Redesigning a two-helix minibinder against MPN domain-containing protein

The starting design is a 68-residue minibinder that lays two helices across a largely helical face of its target, MPN domain-containing protein.

Starting design: GMSAAERVIELAEEAQDIFYDGIDELAPSGLSEEEIKERARERMKDKIEELEEVYGEAIDELDERRRQ

Target: MTHSTYRPLFIADSAGGYVEATHDQILSIASVVADLQYANGPTFTDPKLVRGYLSLKLRGRPNEVFMGLFLNSQNRLIEARELFQGTINAAAVYPREIARQALQLNAAGIIIAHNHPSGVPTPSQADNRVTKDLKEVLKFIDVVLLDHFVVGRHEIVSFAESGLL

Structure prediction before any mutation:
């Protein structure tokens, strides 16, 4: 058995003391490290990097969440944003709002992603339609839809790799 | 190679893999959903410890980068 010389992480409690972070809290801290790593960071087009980032952000979320990863002309991450959250029947992706945010950020490209709470990452008919509609809207403002990822429990499916983009 | 921040991210992804593999393995056990999650969390222990060992270096690297 190896002994760690590094102490466990502690976080502040509501009473002003400290408690040992749970495993879930440590994974949430890793999500913050990912934001700090990729902001003003490397070219964000390597599928492995994007999948790792999305895994930290979307895997295991109990509700369906749509994210946009807005990229500059050098394909570096400007900002990641949660665009929509809700049930499938109530959730509508609004291309005009995504376009508004892309223009606000001066984005040259966007990667979109969402999770399936069921854990099965197979793109739905609605996912396909949203992707097609968004791609056309963004084309008019010279913003490239680079990919759409669907995050499941054990697998992340890429529209581009699947020939669906 | 790999920076300390990149190692933190990779270790967290590996911990998630262990957790969800555990969930799937224990699903037929008859245990409650909460008991299954607790046992799957226990399986992550070694990866979480590795992450904790690297975390300080990762924060130091990111702080240094921001000063530049």
């Amino acid at each position: 058995m190896t002994h760690s010389t590094y102490r466990p992480l502690f976080i502040a409690d509501s009473a002003g003391g400290y408690v040992e972070a749970t495993h879930d809290q440590i994974l949430s801290i890793a999500s913050v490290v990912a934001d700090l790593q990729y902001a003003n960071g490397p070219t964000f087009t390597d599928p492995k990097l994007v999948r790792g980032y999305l895994s930290l952000k979307l895997r295991g979320r109990p509700n369906e969440v749509f994210m946009g990863l807005f990229l500059n002309s050098q394909n570096r991450l400007i900002e990641a944003r949660e665009l929509f959250q809700g049930t499938i029947n109530a959730a509508a992706v609004y291309p005009r709002e995504i376009a508004r945010q892309a223009l606000q950020l001066n984005a040259a490209g966007i990667i979109i992603a969402h999770n399936h709470p069921s854990g099965v990452p197979t793109p739905s008919q609605a996912d396909n339609r949203v992707t097609k509609d968004l791609k056309e809207v963004l084309k008019f403002i010279d913003v490239v839809l680079l990919d759409h990822f669907v995050v499941g429990r054990h697998e992340i499916v890429s529209f581009a790799e699947s020939g669906l983009l | 190679g790999m920076s300390a921040a990149e190692r933190v991210i990779e270790l967290a992804e590996e911990a998630q893999d262990i957790f969800y593999d555990g969930i799937d393995e224990l699903a037929p056990s008859g245990l409650s959903e909460e008991e299954i999650k607790e046992r799957a969390r226990e399986r992550m222990k070694d990866k979480i410890e590795e992450l904790e060992e690297v975390y300080g270096e990762a924060i130091d690297e990111l702080d240094e980068r921001r000063r530049q």

The binder's first helix runs from nonpolar contacts around target Val33 and Tyr38 to salt bridges with target Arg59 and Arg153. Its second helix crosses target His23, Ile26 and Leu9 and reaches target Gln37. All structures and changes in binding described here are computed, and none is measured experimentally.

Each mutant is built on and compared with the template, meaning the best design so far. Changes always refer to binder residues.

What does E6D+Y55I do? Glu6 only grazes target Gln37, while Tyr55 rests against target Leu9, Ile29 and Val33.

Prediction: Predicted affinity is higher, and this mutant becomes the template. Asp6 hydrogen bonds to target Gln37 and Tyr38 and touches Leu49, and binder Ser3 also gains a bond to that glutamine. Ile55 keeps target Leu9 and Ile29. The shorter acid may fit its polar partners better, but either change could be responsible.

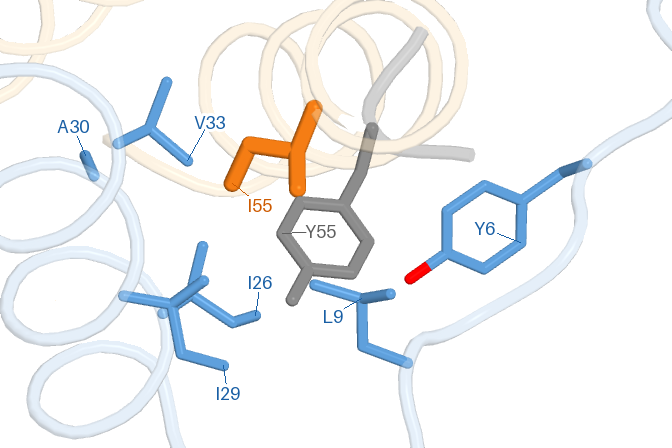
Y55I beside target Leu9, Ile29 and Val33, with the old side chain gray, the new one orange and target residues blue. These views use one predicted model apiece and draw its polar contacts as dashes; the text counts only contacts that most of the models share.

What about D17W+M44L? Asp17 forms the salt bridge with target Arg59, and Met44 leans on target His23.

Prediction: A large predicted loss, so the template stands. Trp17 lies against target His154 instead, and Leu44 hardly reaches His23. Losing a charge pair and loosening a second contact could both contribute.

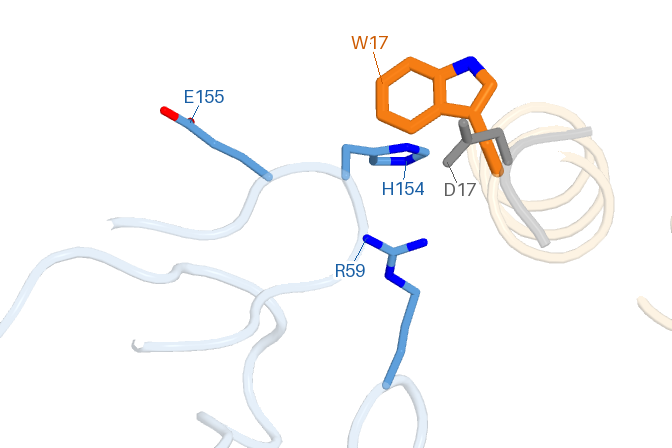
D17W with target Arg59, His154 and Glu155.

How does V8M fare? Val8, on the first helix, sits against target Ala30 and Val33.

Prediction: The change is computed to be unfavorable and is dropped. Met8 shifts to target Val33 and Ala34, while binder Ser3, Ala5 and Asp6 lose interactions with target Gln37. The longer side chain probably nudges this end of the helix out of position.

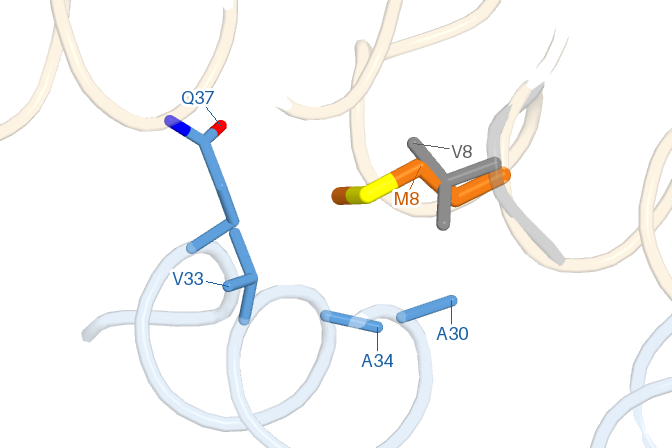
V8M among target Ala30, Val33, Ala34 and Gln37.

What happens with S3Q+L51D? Ser3, in the opening loop, hydrogen bonds to target Gln37, and Leu51 on the second helix contacts target Ile26.

Prediction: The pair is strongly disfavored by the calculation and is not kept. The binder cannot be placed reliably, so its new contacts are unknown. Putting a charge against isoleucine is a plausible cost, although the changes are not separated.

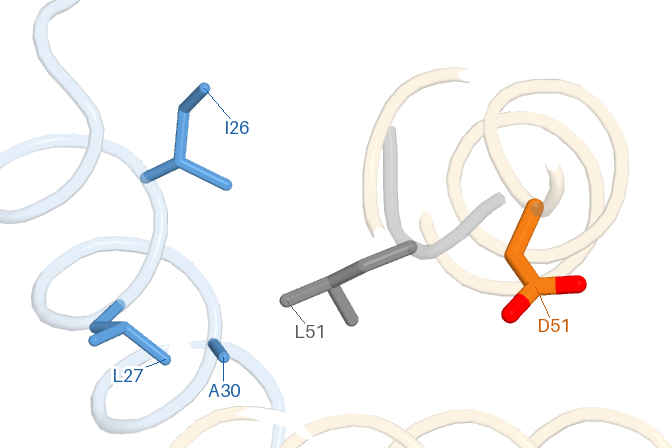
L51D, overlaid on the template's pose, near target Ile26, Leu27 and Ala30.

What is the effect of I48V? Ile48, midway along the second helix, touches target His23 and Ile26.

Prediction: Predicted affinity is lower, and the template is unchanged. Val48 reaches the same two residues, so the contacts do not explain the result. With one carbon fewer, it may fit less snugly.

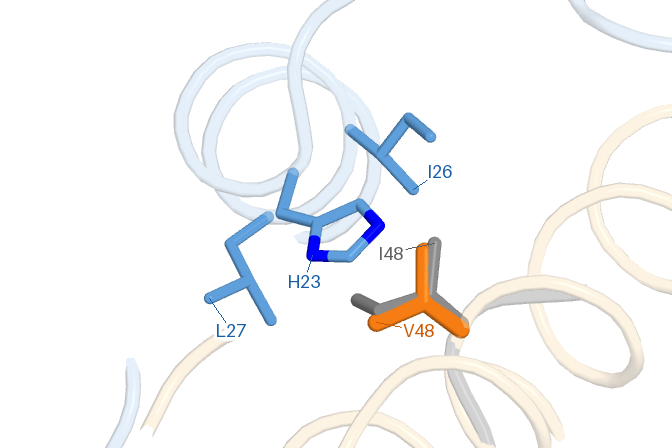
I48V facing target His23, Ile26 and Leu27.

What does E13M do? Glu13, on the first helix, lies over target Gly52 and Ser55, and its backbone hydrogen bonds to target Arg59.

Prediction: A predicted gain, and Met13 joins the template. It contacts target Arg51 and Gly52, without the backbone bond. Glycine leaves the target helix exposed, and a flexible, uncharged side chain may cover that spot more cheaply than a carboxylate that must shed water.

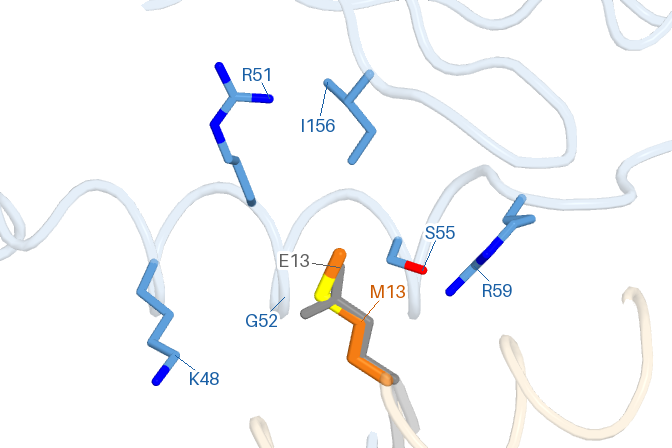
E13M beside target Arg51, Gly52, Ser55 and Arg59.

How about Q16L+I48V? Gln16 hydrogen bonds to both the backbone and side chain of target Ser55 and touches Arg59. Ile48 now meets target His23, Ile26 and Leu27.

Prediction: This mutant is predicted to be highly deleterious and is discarded. Leu16 contacts target Leu27, which Val48 gives up. Leucine cannot replace the amide's hydrogen bonds, which probably adds to the cost seen for I48V alone.

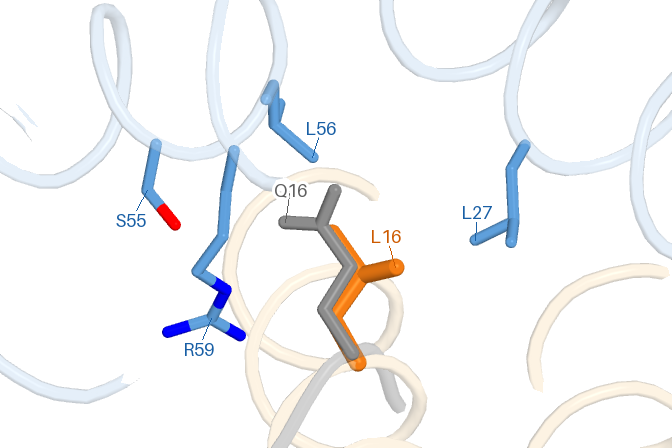
Q16L with target Leu27, Ser55, Leu56 and Arg59.

What follows from D17G+M44I? Asp17 pairs with target Arg59, and Met44 touches target His23.

Prediction: Predicted affinity is much lower, so neither change stays. Ile44 keeps its histidine contact, but Gly17 scarcely meets the arginine, and binder Ser3 and Asp6 each lose a hydrogen bond. Both mutants lacking Asp17 fare badly, suggesting its salt bridge matters, though both also alter Met44. Glycine may weaken the helix too.

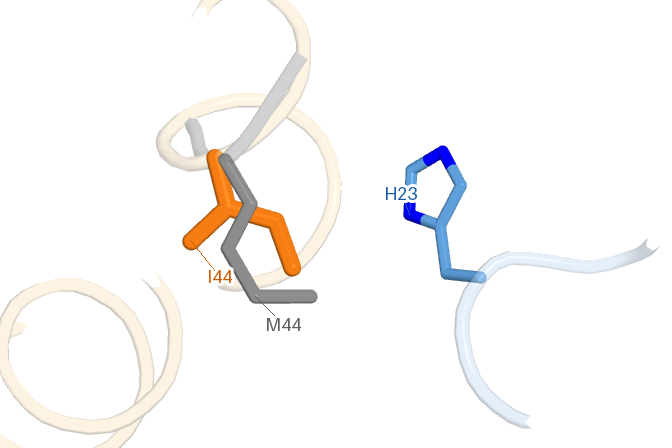
M44I next to target His23.

What does I48V+G56L bring? Ile48 contacts target His23, Ile26 and Leu27, while Gly56 has no consistent partner.

Prediction: The pair is predicted to be neutral, and the template stays. Val48 loses target Leu27, Leu56 reaches target Leu9, and binder Gln16 loses its bond to the target backbone. The added contact may offset the losses.

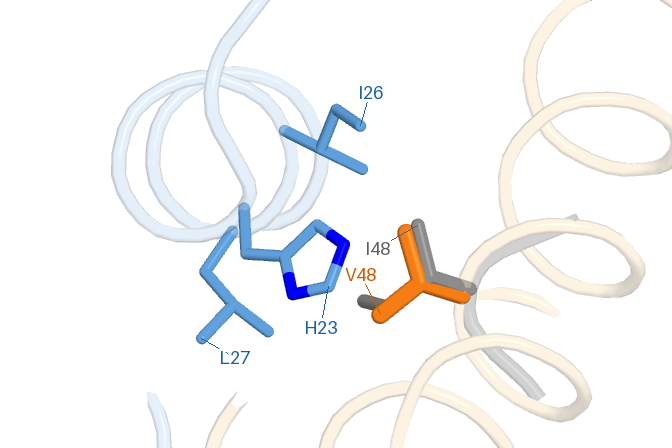
I48V near target His23, Ile26 and Leu27.

And M44R+I59Y? Met44 rests on target His23, and Ile59, farther along the second helix, makes no lasting contact.

Prediction: Predicted affinity is about the same, and the changes are left out. Arg44 forms a salt bridge with target Asp24, and Tyr59 covers target Ile29, Val33 and Leu36. Binder Ser3 and Asp6 lose interactions, however, perhaps cancelling any benefit.

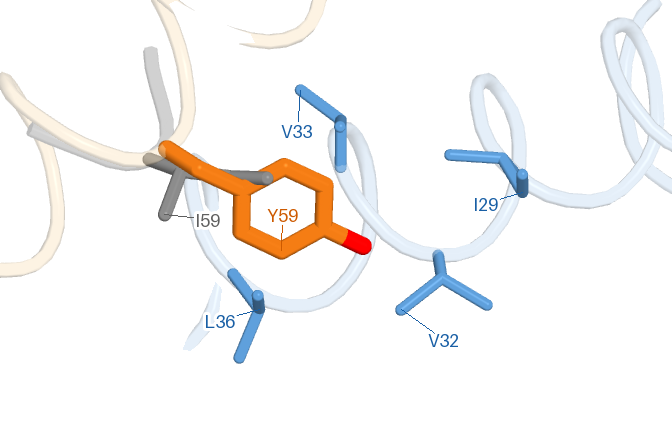
I59Y with target Ile29, Val32, Val33 and Leu36.

How does E10L+I48V fare? Glu10, on the first helix, lies against target Lys48 and Leu49. Binder Ile48 touches target His23, Ile26 and Leu27.

Prediction: The mutant is favored by the calculation, and both changes enter the template. Leu10 keeps the same neighbors and Val48 loses target Leu27, so no new contact explains it. Leucine may better suit target Leu49 and the lysine's hydrocarbon stem. The earlier result for I48V points toward E10L, but that change is never tested alone.

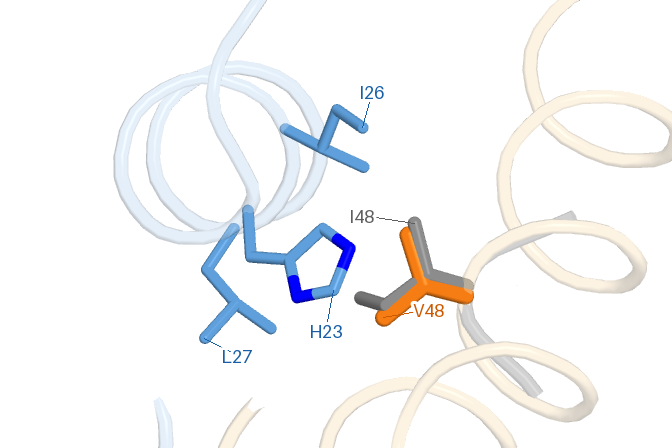
I48V alongside target His23, Ile26 and Leu27.

What about D6W+Y20F? Asp6 hydrogen bonds to target Gln37 and Tyr38 and touches Leu49, while Tyr20 lies against target Arg59 and Arg153.

Prediction: A large predicted loss, and the template holds. Trp6 touches its old neighbors and target Pro42 but makes neither hydrogen bond, and binder Ser3 and Arg65 each lose a bond to target Gln37. Phe20 retains both arginines and adds target Gly60. The extra surface apparently cannot replace the polar interactions.

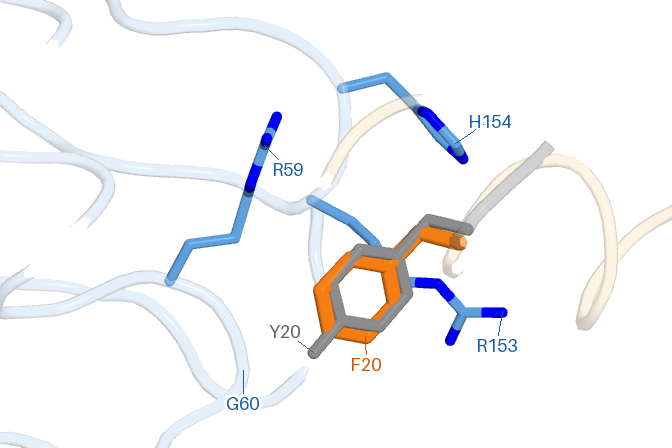
Y20F among target Arg59, Gly60, Arg153 and His154.

What does D6I do on its own? It replaces the same aspartate beside target Gln37, Tyr38 and Leu49.

Prediction: It is computed to be very unfavorable, so Asp6 remains. Ile6 touches target Gln37 and Leu49 without hydrogen bonding, and binder Ile9, Met13 and Arg65 also lose contacts. This single change suggests that the aspartate's polar group helps seat the binder.

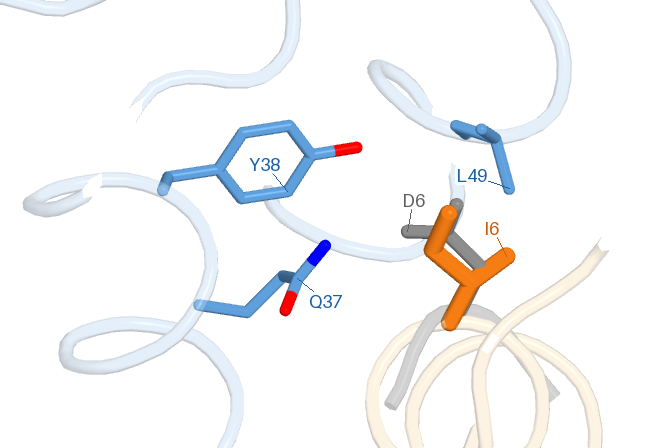
D6I beside target Gln37, Tyr38 and Leu49.

What happens with E53S+L62R? On the second helix, Glu53 hydrogen bonds to target Ser4, and Leu62 meets target Leu36.

Prediction: Predicted affinity is far lower, and both changes are dropped. Ser53 only skims the target loop from Ser4 to Arg7, while Arg62 still touches target Leu36. Binder Arg65 loses its bonds to target Gln37, possibly disturbed by the new positive charge a turn away. A fresh salt bridge from binder Asp60 to target Arg7 evidently does not compensate.

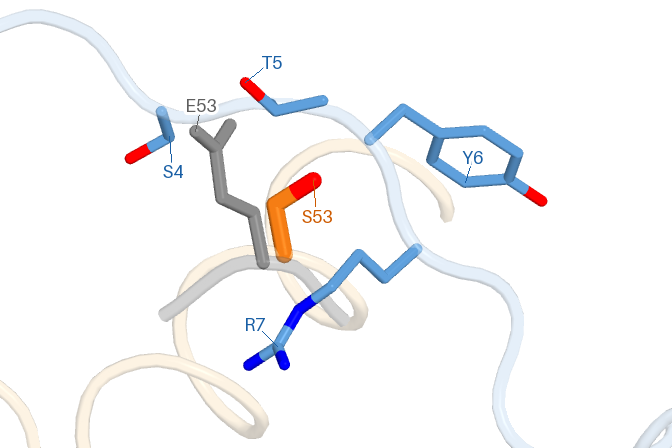
E53S along target Ser4, Thr5, Tyr6 and Arg7.

How does Y20F+E49S compare? Tyr20 contacts target Arg59 and Arg153, and Glu49 rests against target Tyr6.

Prediction: The calculation shows essentially no change, and the template is retained. Both new residues keep the old partners. The hydroxyl of binder Tyr20 seems dispensable, making D6W the likelier cause of the predicted loss with D6W+Y20F.

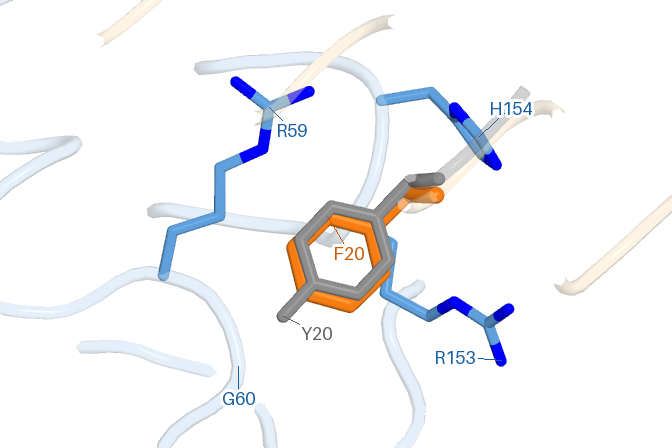
Y20F beside target Arg59, Gly60, Arg153 and His154.

What does D6R+E49R do? Asp6 bonds to target Gln37 and Tyr38 and contacts Leu49, while Glu49 touches target Tyr6.

Prediction: The pair is predicted to be strongly deleterious and is set aside. Arg6 trades its hydrogen bonds for a salt bridge with target Asp46, and Arg49 stays on target Tyr6. This fits a preference for aspartate at binder position 6, though the second charge reversal may contribute.

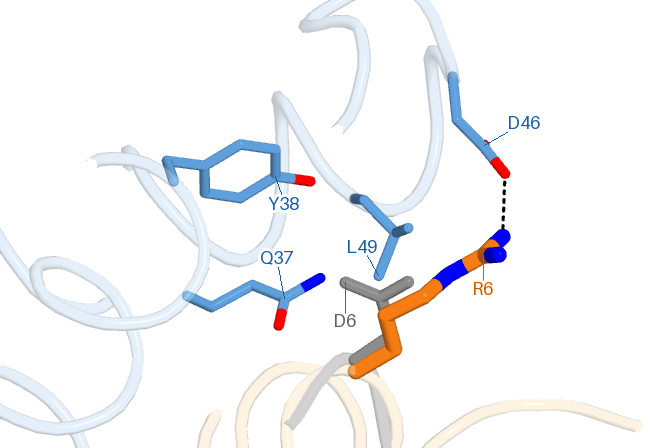
D6R with target Gln37, Tyr38, Asp46 and Leu49.

The best design overall carries E6D+E10L+E13M+I48V+Y55I. Its predicted affinity is much higher than the starting design's, and its interface is modelled with confidence.

Final design: GMSAADRVILLAMEAQDIFYDGIDELAPSGLSEEEIKERARERMKDKVEELEEVIGEAIDELDERRRQ

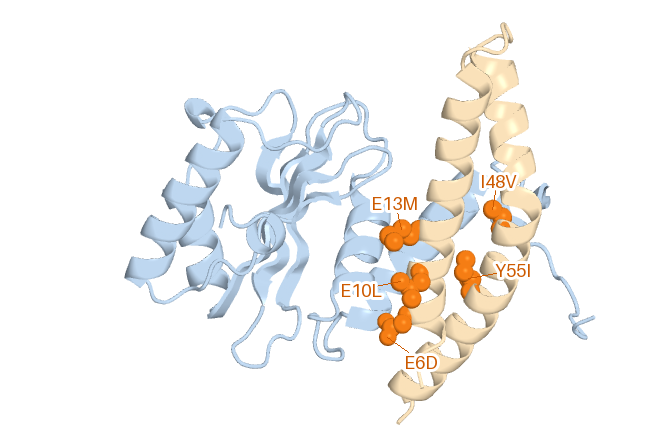
The whole final complex, with the target pale blue, the binder pale orange and side chains that differ from the start as orange spheres.

Against this target, the predictions favor a first helix that combines polar anchors with nonpolar cover. The best-supported anchor is Asp6, bonding to target Gln37 and Tyr38. Paired changes also support Gln16 at target Ser55 and Asp17 at target Arg59. Between these, the calculation prefers compact Val8, flexible Met13 over target Gly52 and probably Leu10 beside target Leu49. Either tyrosine or phenylalanine appears to serve at position 20.

On the second helix, the favored design sets aliphatic residues at positions 48, 51 and 55 against the patch formed by target Leu9, Ile26 and Ile29, with Glu53 bonding to target Ser4 and Arg65 to target Gln37. The predictions argue against lengthening Val8, probably against a charge at binder position 51, and most consistently against trading the polar anchors for bulkier or greasier side chains.